# An antibody Fv against a helical site with acidic margins

The site on this DUF2492 family protein from Corallincola poses a mixed chemical problem. Its helices expose nonpolar side chains among charged ones, and its loops are rich in aspartate and glutamate. A binder has to cover the surface while paying for any water it strips from those charges.

Target sequence: MTSIHGHKVLELILSSAPNQSLTELRQLVINNFGADAIYHTCSESDMDLDSLLAFFVARGKVAGDDGALNVDETKICQHH

Starting Fv: VH: EVQLVESGGGLVQPGGSLRLSCAASGYTFTDNPINWVRQAPGKGLEWVGWIDTDTGETTYAADFKRRFTFSLDTSKSTAYLQMNSLRAEDTAVYYCAKMEFLFSFGRKEFDVWGQGTLVTVSS VL: DIQMTQSPSSLSASVGDRVTITCSASQDIIKVLNWYQQKPGKAPKVLIYFASYLQSGVPSRFSGSGSGTDFTLTISSLQPEDFATYYCQQNLNEKSTFGQGTKVEIK

Folding the sequences together gives this model.
Amino acid sequence: MTSIHGHKVLELILSSAPNQSLTELRQLVINNFGADAIYHTCSESDMDLDSLLAFFVARGKVAGDDGALNVDETKICQHH
Amino acid sequence: EVQLVESGGGLVQPGGSLRLSCAASGYTFTDNPINWVRQAPGKGLEWVGWIDTDTGETTYAADFKRRFTFSLDTSKSTAYLQMNSLRAEDTAVYYCAKMEFLFSFGRKEFDVWGQGTLVTVSS
Amino acid sequence: DIQMTQSPSSLSASVGDRVTITCSASQDIIKVLNWYQQKPGKAPKVLIYFASYLQSGVPSRFSGSGSGTDFTLTISSLQPEDFATYYCQQNLNEKSTFGQGTKVEIK
Repeated sequence: MTSIHGHKVLELILSSAPNQSLTELRQLVINNFGADAIYHTCSESDMDLDSLLAFFVARGKVAGDDGALNVDETKICQHH
Repeated sequence: EVQLVESGGGLVQPGGSLRLSCAASGYTFTDNPINWVRQAPGKGLEWVGWIDTDTGETTYAADFKRRFTFSLDTSKSTAYLQMNSLRAEDTAVYYCAKMEFLFSFGRKEFDVWGQGTLVTVSS
Repeated sequence: DIQMTQSPSSLSASVGDRVTITCSASQDIIKVLNWYQQKPGKAPKVLIYFASYLQSGVPSRFSGSGSGTDFTLTISSLQPEDFATYYCQQNLNEKSTFGQGTKVEIK
């Protein structure tokens, strides 16, 4: 199974309805990539979906309160 | 060996000011944010806020936003907590803590704490 | 802000008992939940990070589980040095919140 880059997940979220919950984001990602997909970023591999989502929130790539989550486009390509 | 040492606590009257220091050693100071946590006598832990030691960005818990200010002296590997307009309810042990900040899954535990410094606000 | 509620607020137990402490978040925090132990007069010490990962040097009798809003700390066989206060902490967003604490006392 090929690992999916987190940027593809951010693009998916950005192209969908705004102001989602974490539950909705999980379902969106699962519907598009499958429940057992693995993910990677520039700095880490072998991530499950929850690890990837926690990374996005920690880095500000996904921001807001639950139910009002949106991609911060200014942070998509931020390296660190 | 990673260490954090708080200092600057003491007795102060209501309305007064006090500056606490958190001196770090044993790691690269700018790699990890510093968090401040307080504990009133017999009470639980209360997060005060944090400072990004690389960028200087700060975040405060709402109750402290107007009265408390974080700052850094990176040449001394030291973070500061300036407390103003002190009240009796600010009486607490104040800790600083190093936050582990790994990229892979938002790991953000406070892995090293100082011993704490006591602030007593009393007339 | 995200509120964290621990249960129970205190408990009495004997050496060798299995102890379970729960922590509930007011909203989904994924797994960004840490557990700390604090003994009187001492700074807190991290036991568990990211809900279930054991910090280096922490005995394997400690374990953590949960995701989303409901989390559990388990001590499989309580030892004399485990009588302390335990705190959960969420740190998902830019602001952190501690639970109220659970005091574990000797029966």

All structures and outcomes here are computed predictions, and none was measured. Numbering runs sequentially along each chain, without an antibody numbering scheme. Binder residues are marked heavy-chain or light-chain, and unmarked residues belong to the target. Each variant is built on, and compared with, the best design so far, called the reference.

At the start, light-chain Ile30 lies against the target's Leu22, Asp50, Leu53 and Ala54. Light-chain Asp28 pairs with Arg26, light-chain Phe50 covers Ser51 and Ala54, and light-chain Leu92 meets Val57. Heavy-chain Phe105 rests on Ser51.

## The helix face and Glu44

Heavy-chain L102K/light-chain F50W is predicted to bind far more tightly and becomes the reference. The indole keeps Ser51 and Ala54 and extends to Asp50. The lysine only grazes Glu44, as the leucine did Arg59. Elsewhere, the backbone of heavy-chain Phe103 gains a hydrogen bond to Glu44, light-chain Gln27 gains one to the Asp66 backbone, and heavy-chain Phe105 leaves Ser51. Broader coverage of the helix plausibly helps, though the two substitutions cannot be separated.

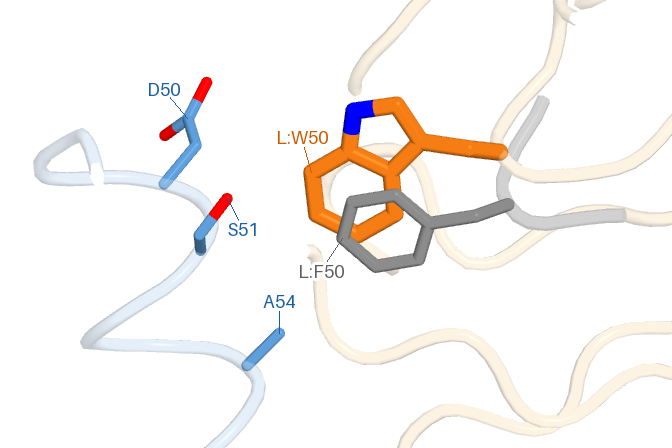
Light-chain F50W beside Asp50, Ser51 and Ala54, with the old side chain gray, the new one orange and target residues blue. The close-ups each come from a single predicted structure, whose polar contacts are dashed; only those that persist from model to model count as bonds in the text.

With heavy-chain K102D/light-chain W50F, predicted affinity decreases sharply. The aspartate puts a negative charge near Glu44, the smaller ring loses Ala54, and both newly gained hydrogen bonds disappear. Repulsion and reduced coverage may each contribute.

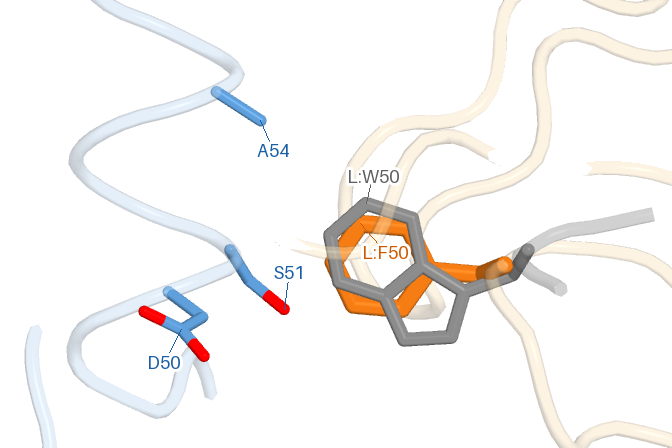
Light-chain W50F with target Asp50, Ser51 and Ala54.

## The light-chain loops

Light-chain I30V/L92V is much less likely to bind, by the model. In the reference, the isoleucine touches four helical residues and the leucine spans Ala54 and Val57. Each valine is a carbon shorter and may leave a gap, but the variant cannot be placed reliably, so its contacts are unknown.

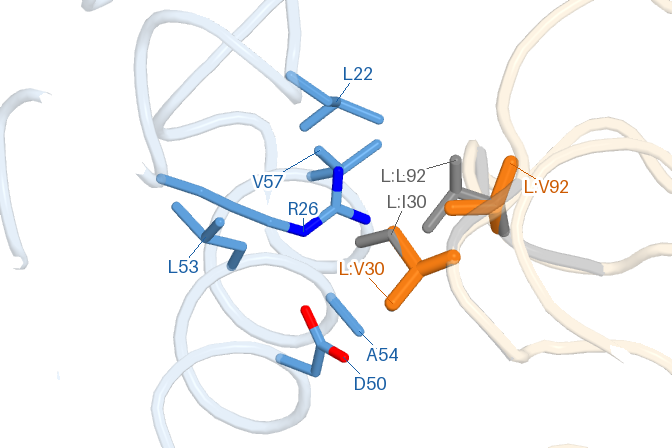
Light-chain I30V/L92V laid onto the reference pose, with target Leu22, Arg26, Asp50, Leu53, Ala54 and Val57.

Light-chain D28K/N93I is predicted to bind far more weakly. The aspartate had touched Leu22 and paired with Arg26, while the asparagine only brushed Val57. Again no dependable arrangement emerges. A lysine facing Arg26 could be repelled, but that is an inference from the reference structure, and the isoleucine may share the blame.

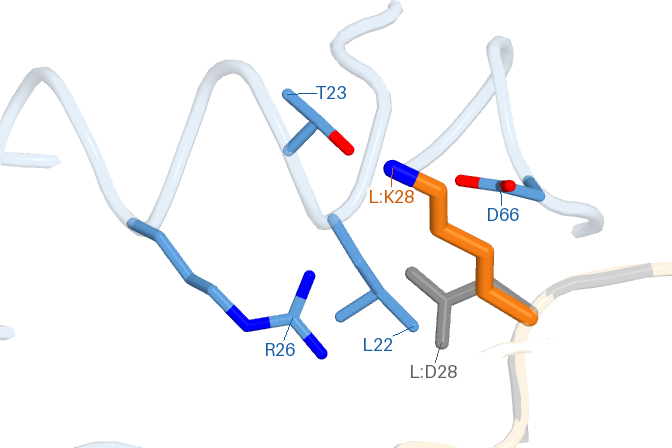
Light-chain D28K laid onto the reference pose, with target Leu22, Thr23, Arg26 and Asp66.

## CDR-H3 and CDR-L3

For heavy-chain F103L/G106F, predicted affinity decreases steeply. Neither new residue holds a lasting contact, and the hydrogen bonds to Glu44 from heavy-chain positions 103 and 104 are lost. Heavy-chain Phe105 instead settles against Glu44, Met47 and Ser51. The loop seems to sit differently, perhaps for want of the original ring or the glycine's flexibility.

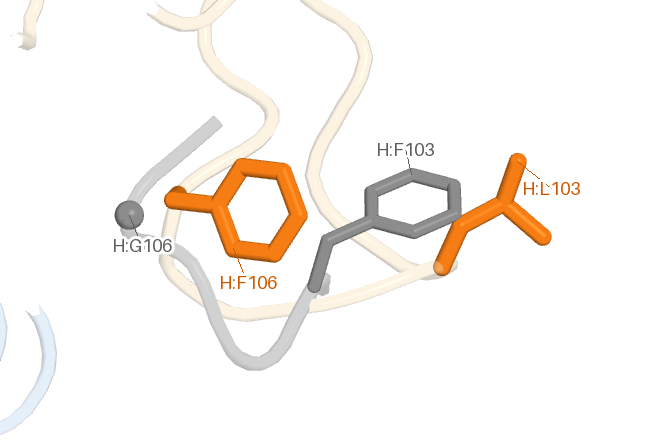
Heavy-chain F103L/G106F, with the old binder laid onto the new pose and no target residue near enough to draw.

The model makes light-chain L92F/N93F less likely to bind. The first ring keeps the leucine's contacts with Ala54 and Val57 and adds Leu22, while the second only skims Val57 and Gly64. Light-chain Ile30 loses Ala54, so the added bulk may disturb neighbouring packing.

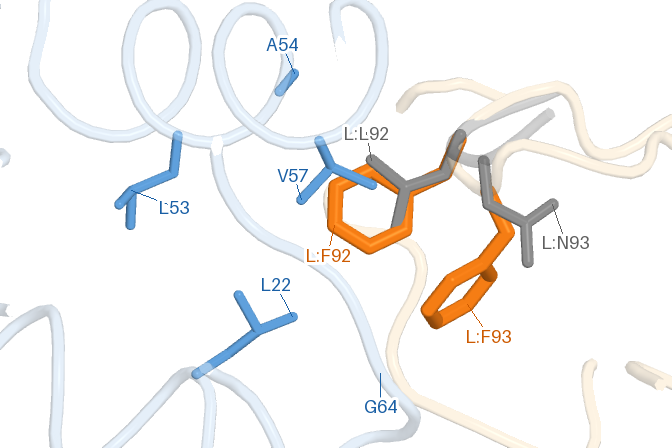
Light-chain L92F/N93F with target Leu22, Leu53, Ala54, Val57 and Gly64.

Heavy-chain K108M/light-chain N93K is predicted to bind more tightly, and both substitutions are carried forward. Where the asparagine hardly reached Val57, the new lysine lies against it and hydrogen-bonds to the Gly64 backbone. The methionine gives up its predecessor's contact with Ala58 and just grazes Ala54. Heavy-chain Phe103 also gains packing against Glu44, and light-chain Gln27 bonds to Asp65. The contacts point toward the new lysine, whose hydrocarbon stem and charged tip suit a boundary between nonpolar helix and acidic loop, but it is not tested alone.

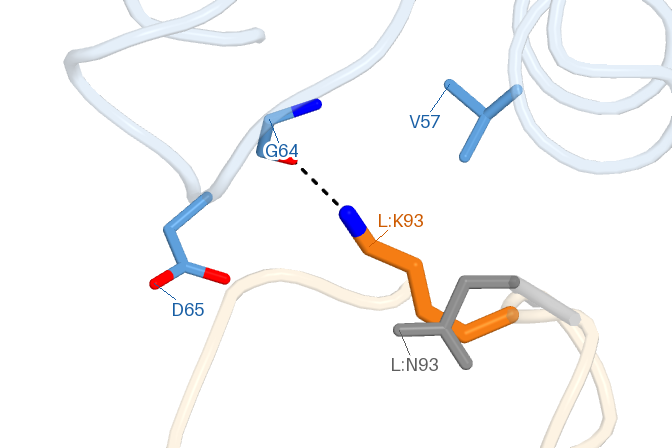
Light-chain N93K with target Val57, Gly64 and Asp65.

Heavy-chain F103Y/light-chain K93N decreases predicted affinity. The tyrosine keeps the backbone hydrogen bonds to Glu44 and Ser51 and most of the ring contacts, trading Ala54 for Arg59. The asparagine lets go of Val57 and Gly64, and light-chain Gln27 loses Asp65. The light-chain losses look like the more probable cause.

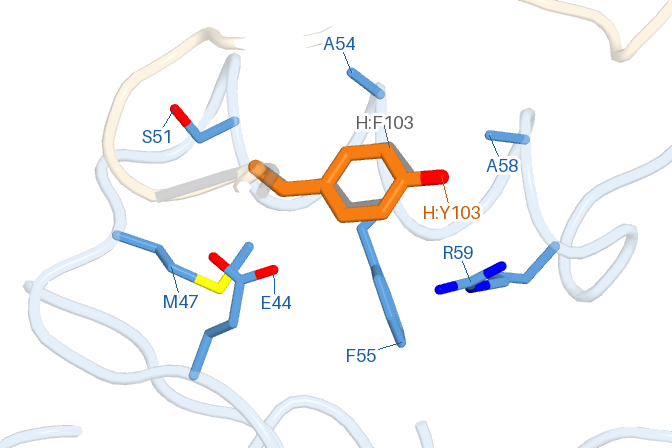
Heavy-chain F103Y with target Glu44, Met47, Ser51, Ala54, Phe55, Ala58 and Arg59.

With heavy-chain F101I/light-chain E94L, predicted affinity increases, making this the reference. The glutamate had no stable partner, whereas the leucine sits on Ala58. Next to it, light-chain Lys93 gains a salt bridge to Asp65. In exchange, the isoleucine retains little of the phenylalanine's contact with Arg59, light-chain Gln27 loses its bond to Asp65, and light-chain Leu92 leaves Ala54. Replacing an unpaired acid with nonpolar contact may outweigh those losses.

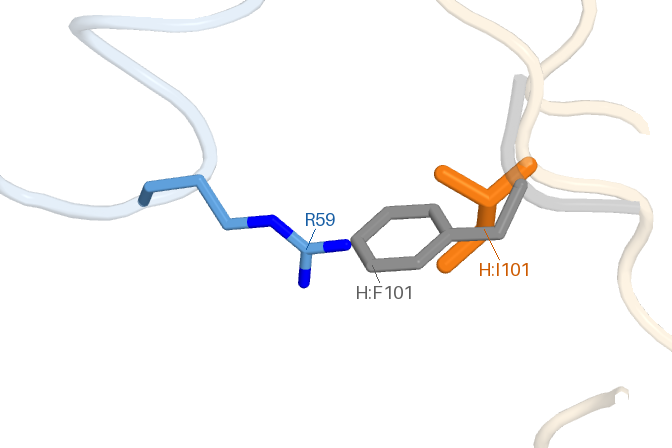
Heavy-chain F101I with target Arg59.

Heavy-chain F103Y/S104T leaves predicted affinity about the same, so the reference stands. Tyrosine reproduces the phenylalanine's contacts. Threonine keeps the serine's hydrogen bonds to Glu44, adds one to the Ser45 backbone and shifts its packing to Asp46. The extra bond brings no evident gain, perhaps because it merely replaces one to water.

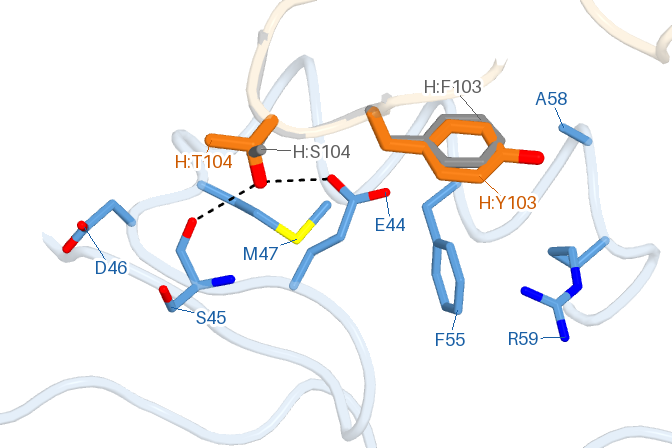
Heavy-chain F103Y/S104T with target Glu44, Ser45, Asp46, Met47, Phe55, Ala58 and Arg59.

## The helical surface around Leu22 and Val57

Light-chain I30L/L94I is predicted to bind more weakly. The new leucine keeps Leu22, Leu53 and Ala54 but loses Asp50, and the new isoleucine scarcely reaches Ala58. Light-chain Lys93 loses its salt bridge, although light-chain Gln27 regains Asp65 and light-chain Leu92 regains Ala54. Both substitutions only move a branch point, which suggests that shape matters at one or both positions.

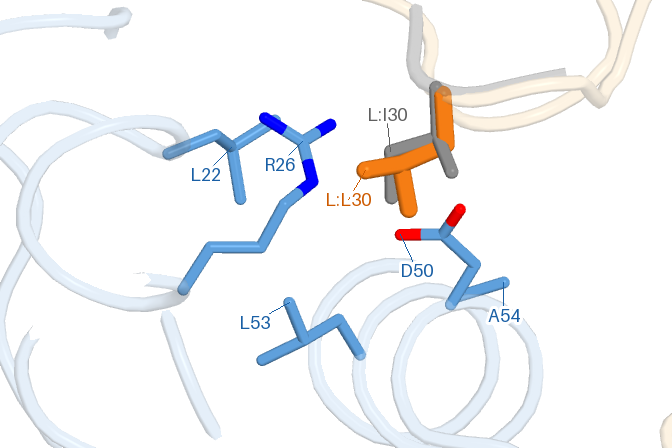
Light-chain I30L with target Leu22, Arg26, Asp50, Leu53 and Ala54.

Light-chain I30N/L94E is far less likely to bind, by the model. Two nonpolar side chains that had covered the helices become polar, and no trustworthy complex results. Burying an amide against Leu22 and Leu53 would probably be costly. Earlier references docked with this glutamate present, which casts more suspicion on the asparagine.

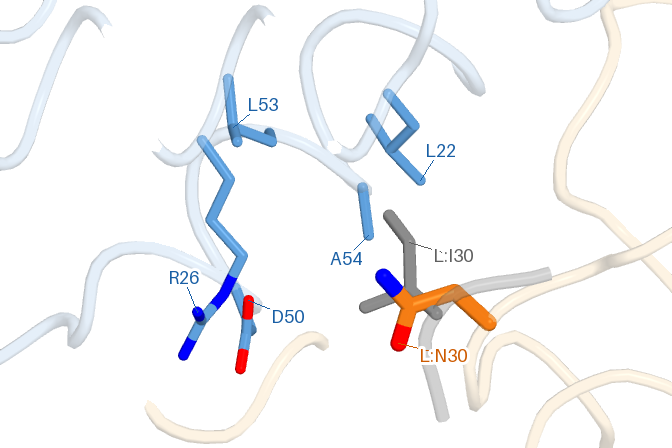
Light-chain I30N with target Leu22, Arg26, Asp50, Leu53 and Ala54.

Heavy-chain K102H/light-chain L92I is predicted to bind about as tightly as the reference and is not kept. Histidine grazes Glu44 as lysine did, and isoleucine takes over the contact with Val57. A full positive charge seems unnecessary at heavy-chain position 102.

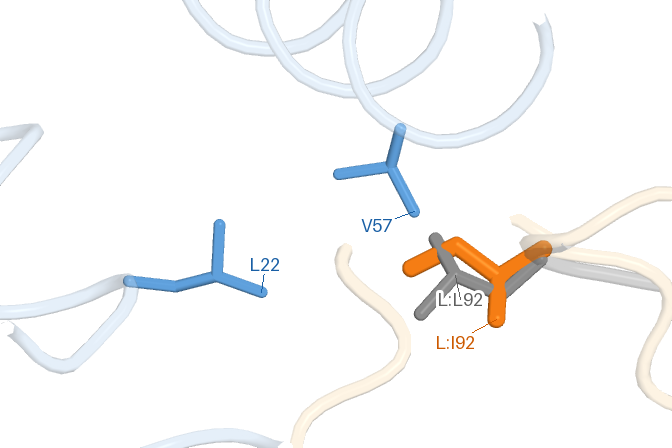
Light-chain L92I with target Leu22 and Val57.

After light-chain K31R/L92I, predicted affinity is essentially unchanged, as is the reference. Arginine, like lysine, only brushes Asp50, and isoleucine again meets Val57. Both substitutions preserve the local chemistry and contacts.

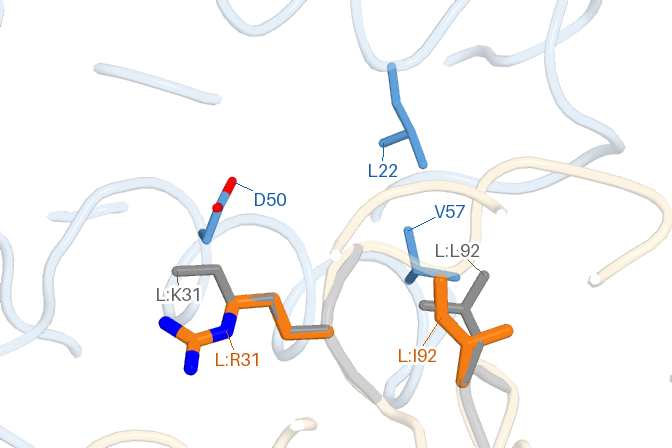
Light-chain K31R/L92I with target Leu22, Asp50 and Val57.

## The charged margins

Heavy-chain F103G/light-chain D28E is predicted to bind more weakly. Glutamate keeps all the aspartate's contacts, including the Arg26 salt bridge. Glycine retains the backbone bond to Glu44 but loses the one to Ser51, along with all the ring's packing. Heavy-chain Ser104 no longer bonds to Glu44, nor light-chain Gln27 to Asp66. Heavy-chain Met108 picks up Ala54 and Ala58, apparently without making up for the missing ring.

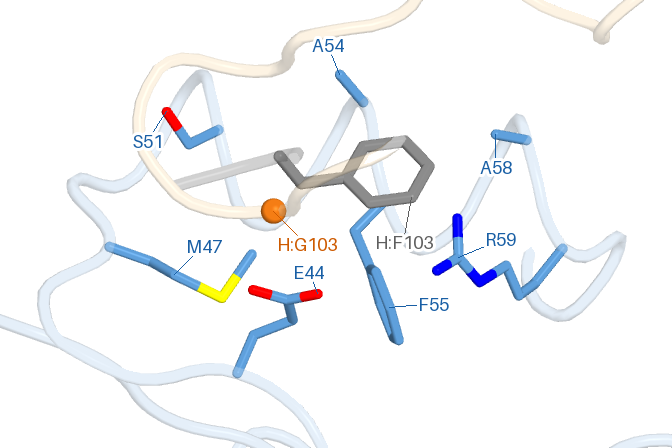
Heavy-chain F103G with target Glu44, Met47, Ser51, Ala54, Phe55, Ala58 and Arg59.

By the model, heavy-chain F103Y/light-chain D28N is about as likely to bind as the reference, which stays. Tyrosine again exchanges Ala54 for Arg59. Asparagine remains on Leu22, shedding both the salt bridge to Arg26 and the like-charge approach to Asp66. Those two effects may roughly cancel.

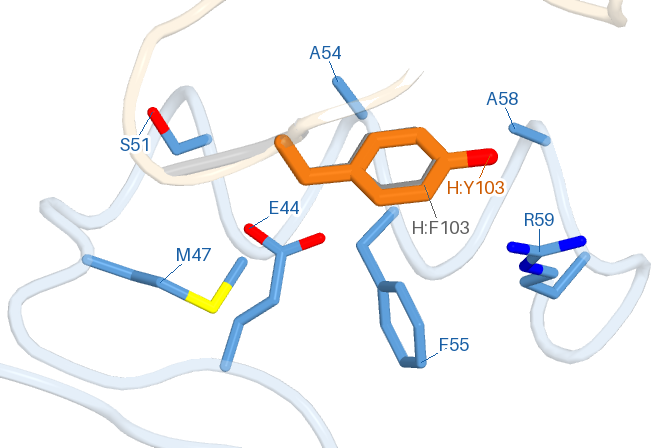
Heavy-chain F103Y among target Glu44, Met47, Ser51, Ala54, Phe55, Ala58 and Arg59.

Heavy-chain K102Y/light-chain Q27N makes little difference to predicted affinity and is not adopted. Tyrosine lies more fully against Glu44 than lysine did, while the shorter asparagine loses the glutamine's hydrogen bond to the Asp66 backbone. Either the changes offset each other or neither matters much.

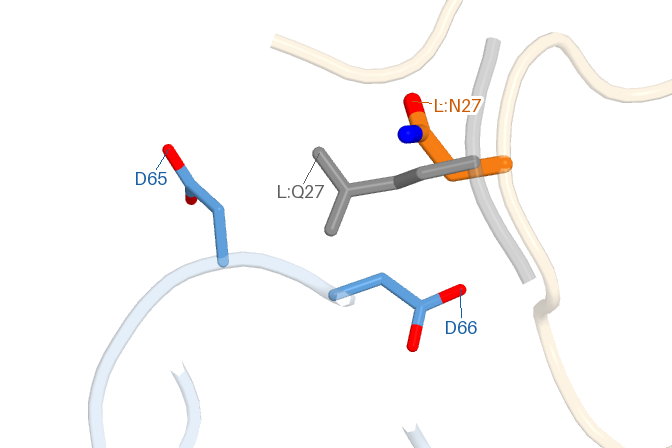
Light-chain Q27N with target Asp65 and Asp66.

## The whole interface

The best design combines heavy-chain F101I/L102K/K108M with light-chain F50W/N93K/E94L. It is predicted to bind far more tightly than the start, and its interface is modelled with confidence.

Final Fv: VH: EVQLVESGGGLVQPGGSLRLSCAASGYTFTDNPINWVRQAPGKGLEWVGWIDTDTGETTYAADFKRRFTFSLDTSKSTAYLQMNSLRAEDTAVYYCAKMEIKFSFGRMEFDVWGQGTLVTVSS VL: DIQMTQSPSSLSASVGDRVTITCSASQDIIKVLNWYQQKPGKAPKVLIYWASYLQSGVPSRFSGSGSGTDFTLTISSLQPEDFATYYCQQNLKLKSTFGQGTKVEIK

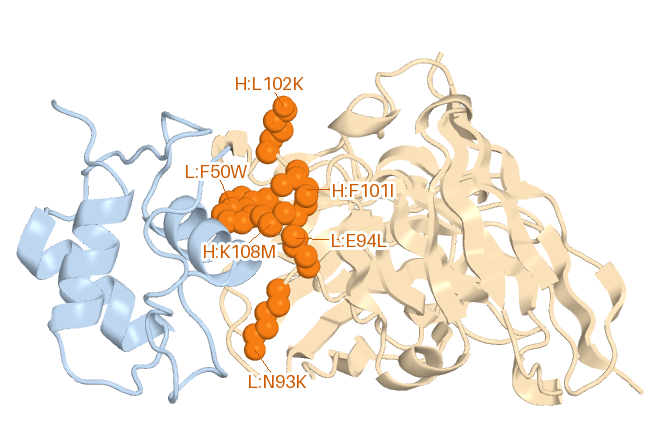
The final complex, with the target pale blue, the binder pale orange and side chains that differ from the start as orange spheres.

The predictions favor well-fitted nonpolar side chains across the helices, though paired substitutions make each assignment an inference. On the light chain, that means Ile30 against the target's Leu22, Leu53 and Ala54, the broad ring of light-chain Trp50 over Asp50, Ser51 and Ala54, leucine or isoleucine at light-chain position 92 on Val57, and light-chain Leu94 on Ala58.

Toward the acidic loops, they favor phenylalanine or tyrosine at heavy-chain position 103, with its ring on Phe55 and Ala58 and its backbone bonded to Glu44 and Ser51. Serine or threonine at heavy-chain position 104 also holds Glu44, and light-chain Lys93 reaches Gly64 and Asp65. Heavy-chain position 102 accepts lysine, histidine or tyrosine, and light-chain position 28 accepts aspartate or asparagine.

The predictions argue against shortening, rebranching or adding polarity to light-chain Ile30, removing the ring at heavy-chain position 103, crowding light-chain positions 92 and 93 with aromatics, and placing an acid beside the target's Glu44 or a base beside its Arg26.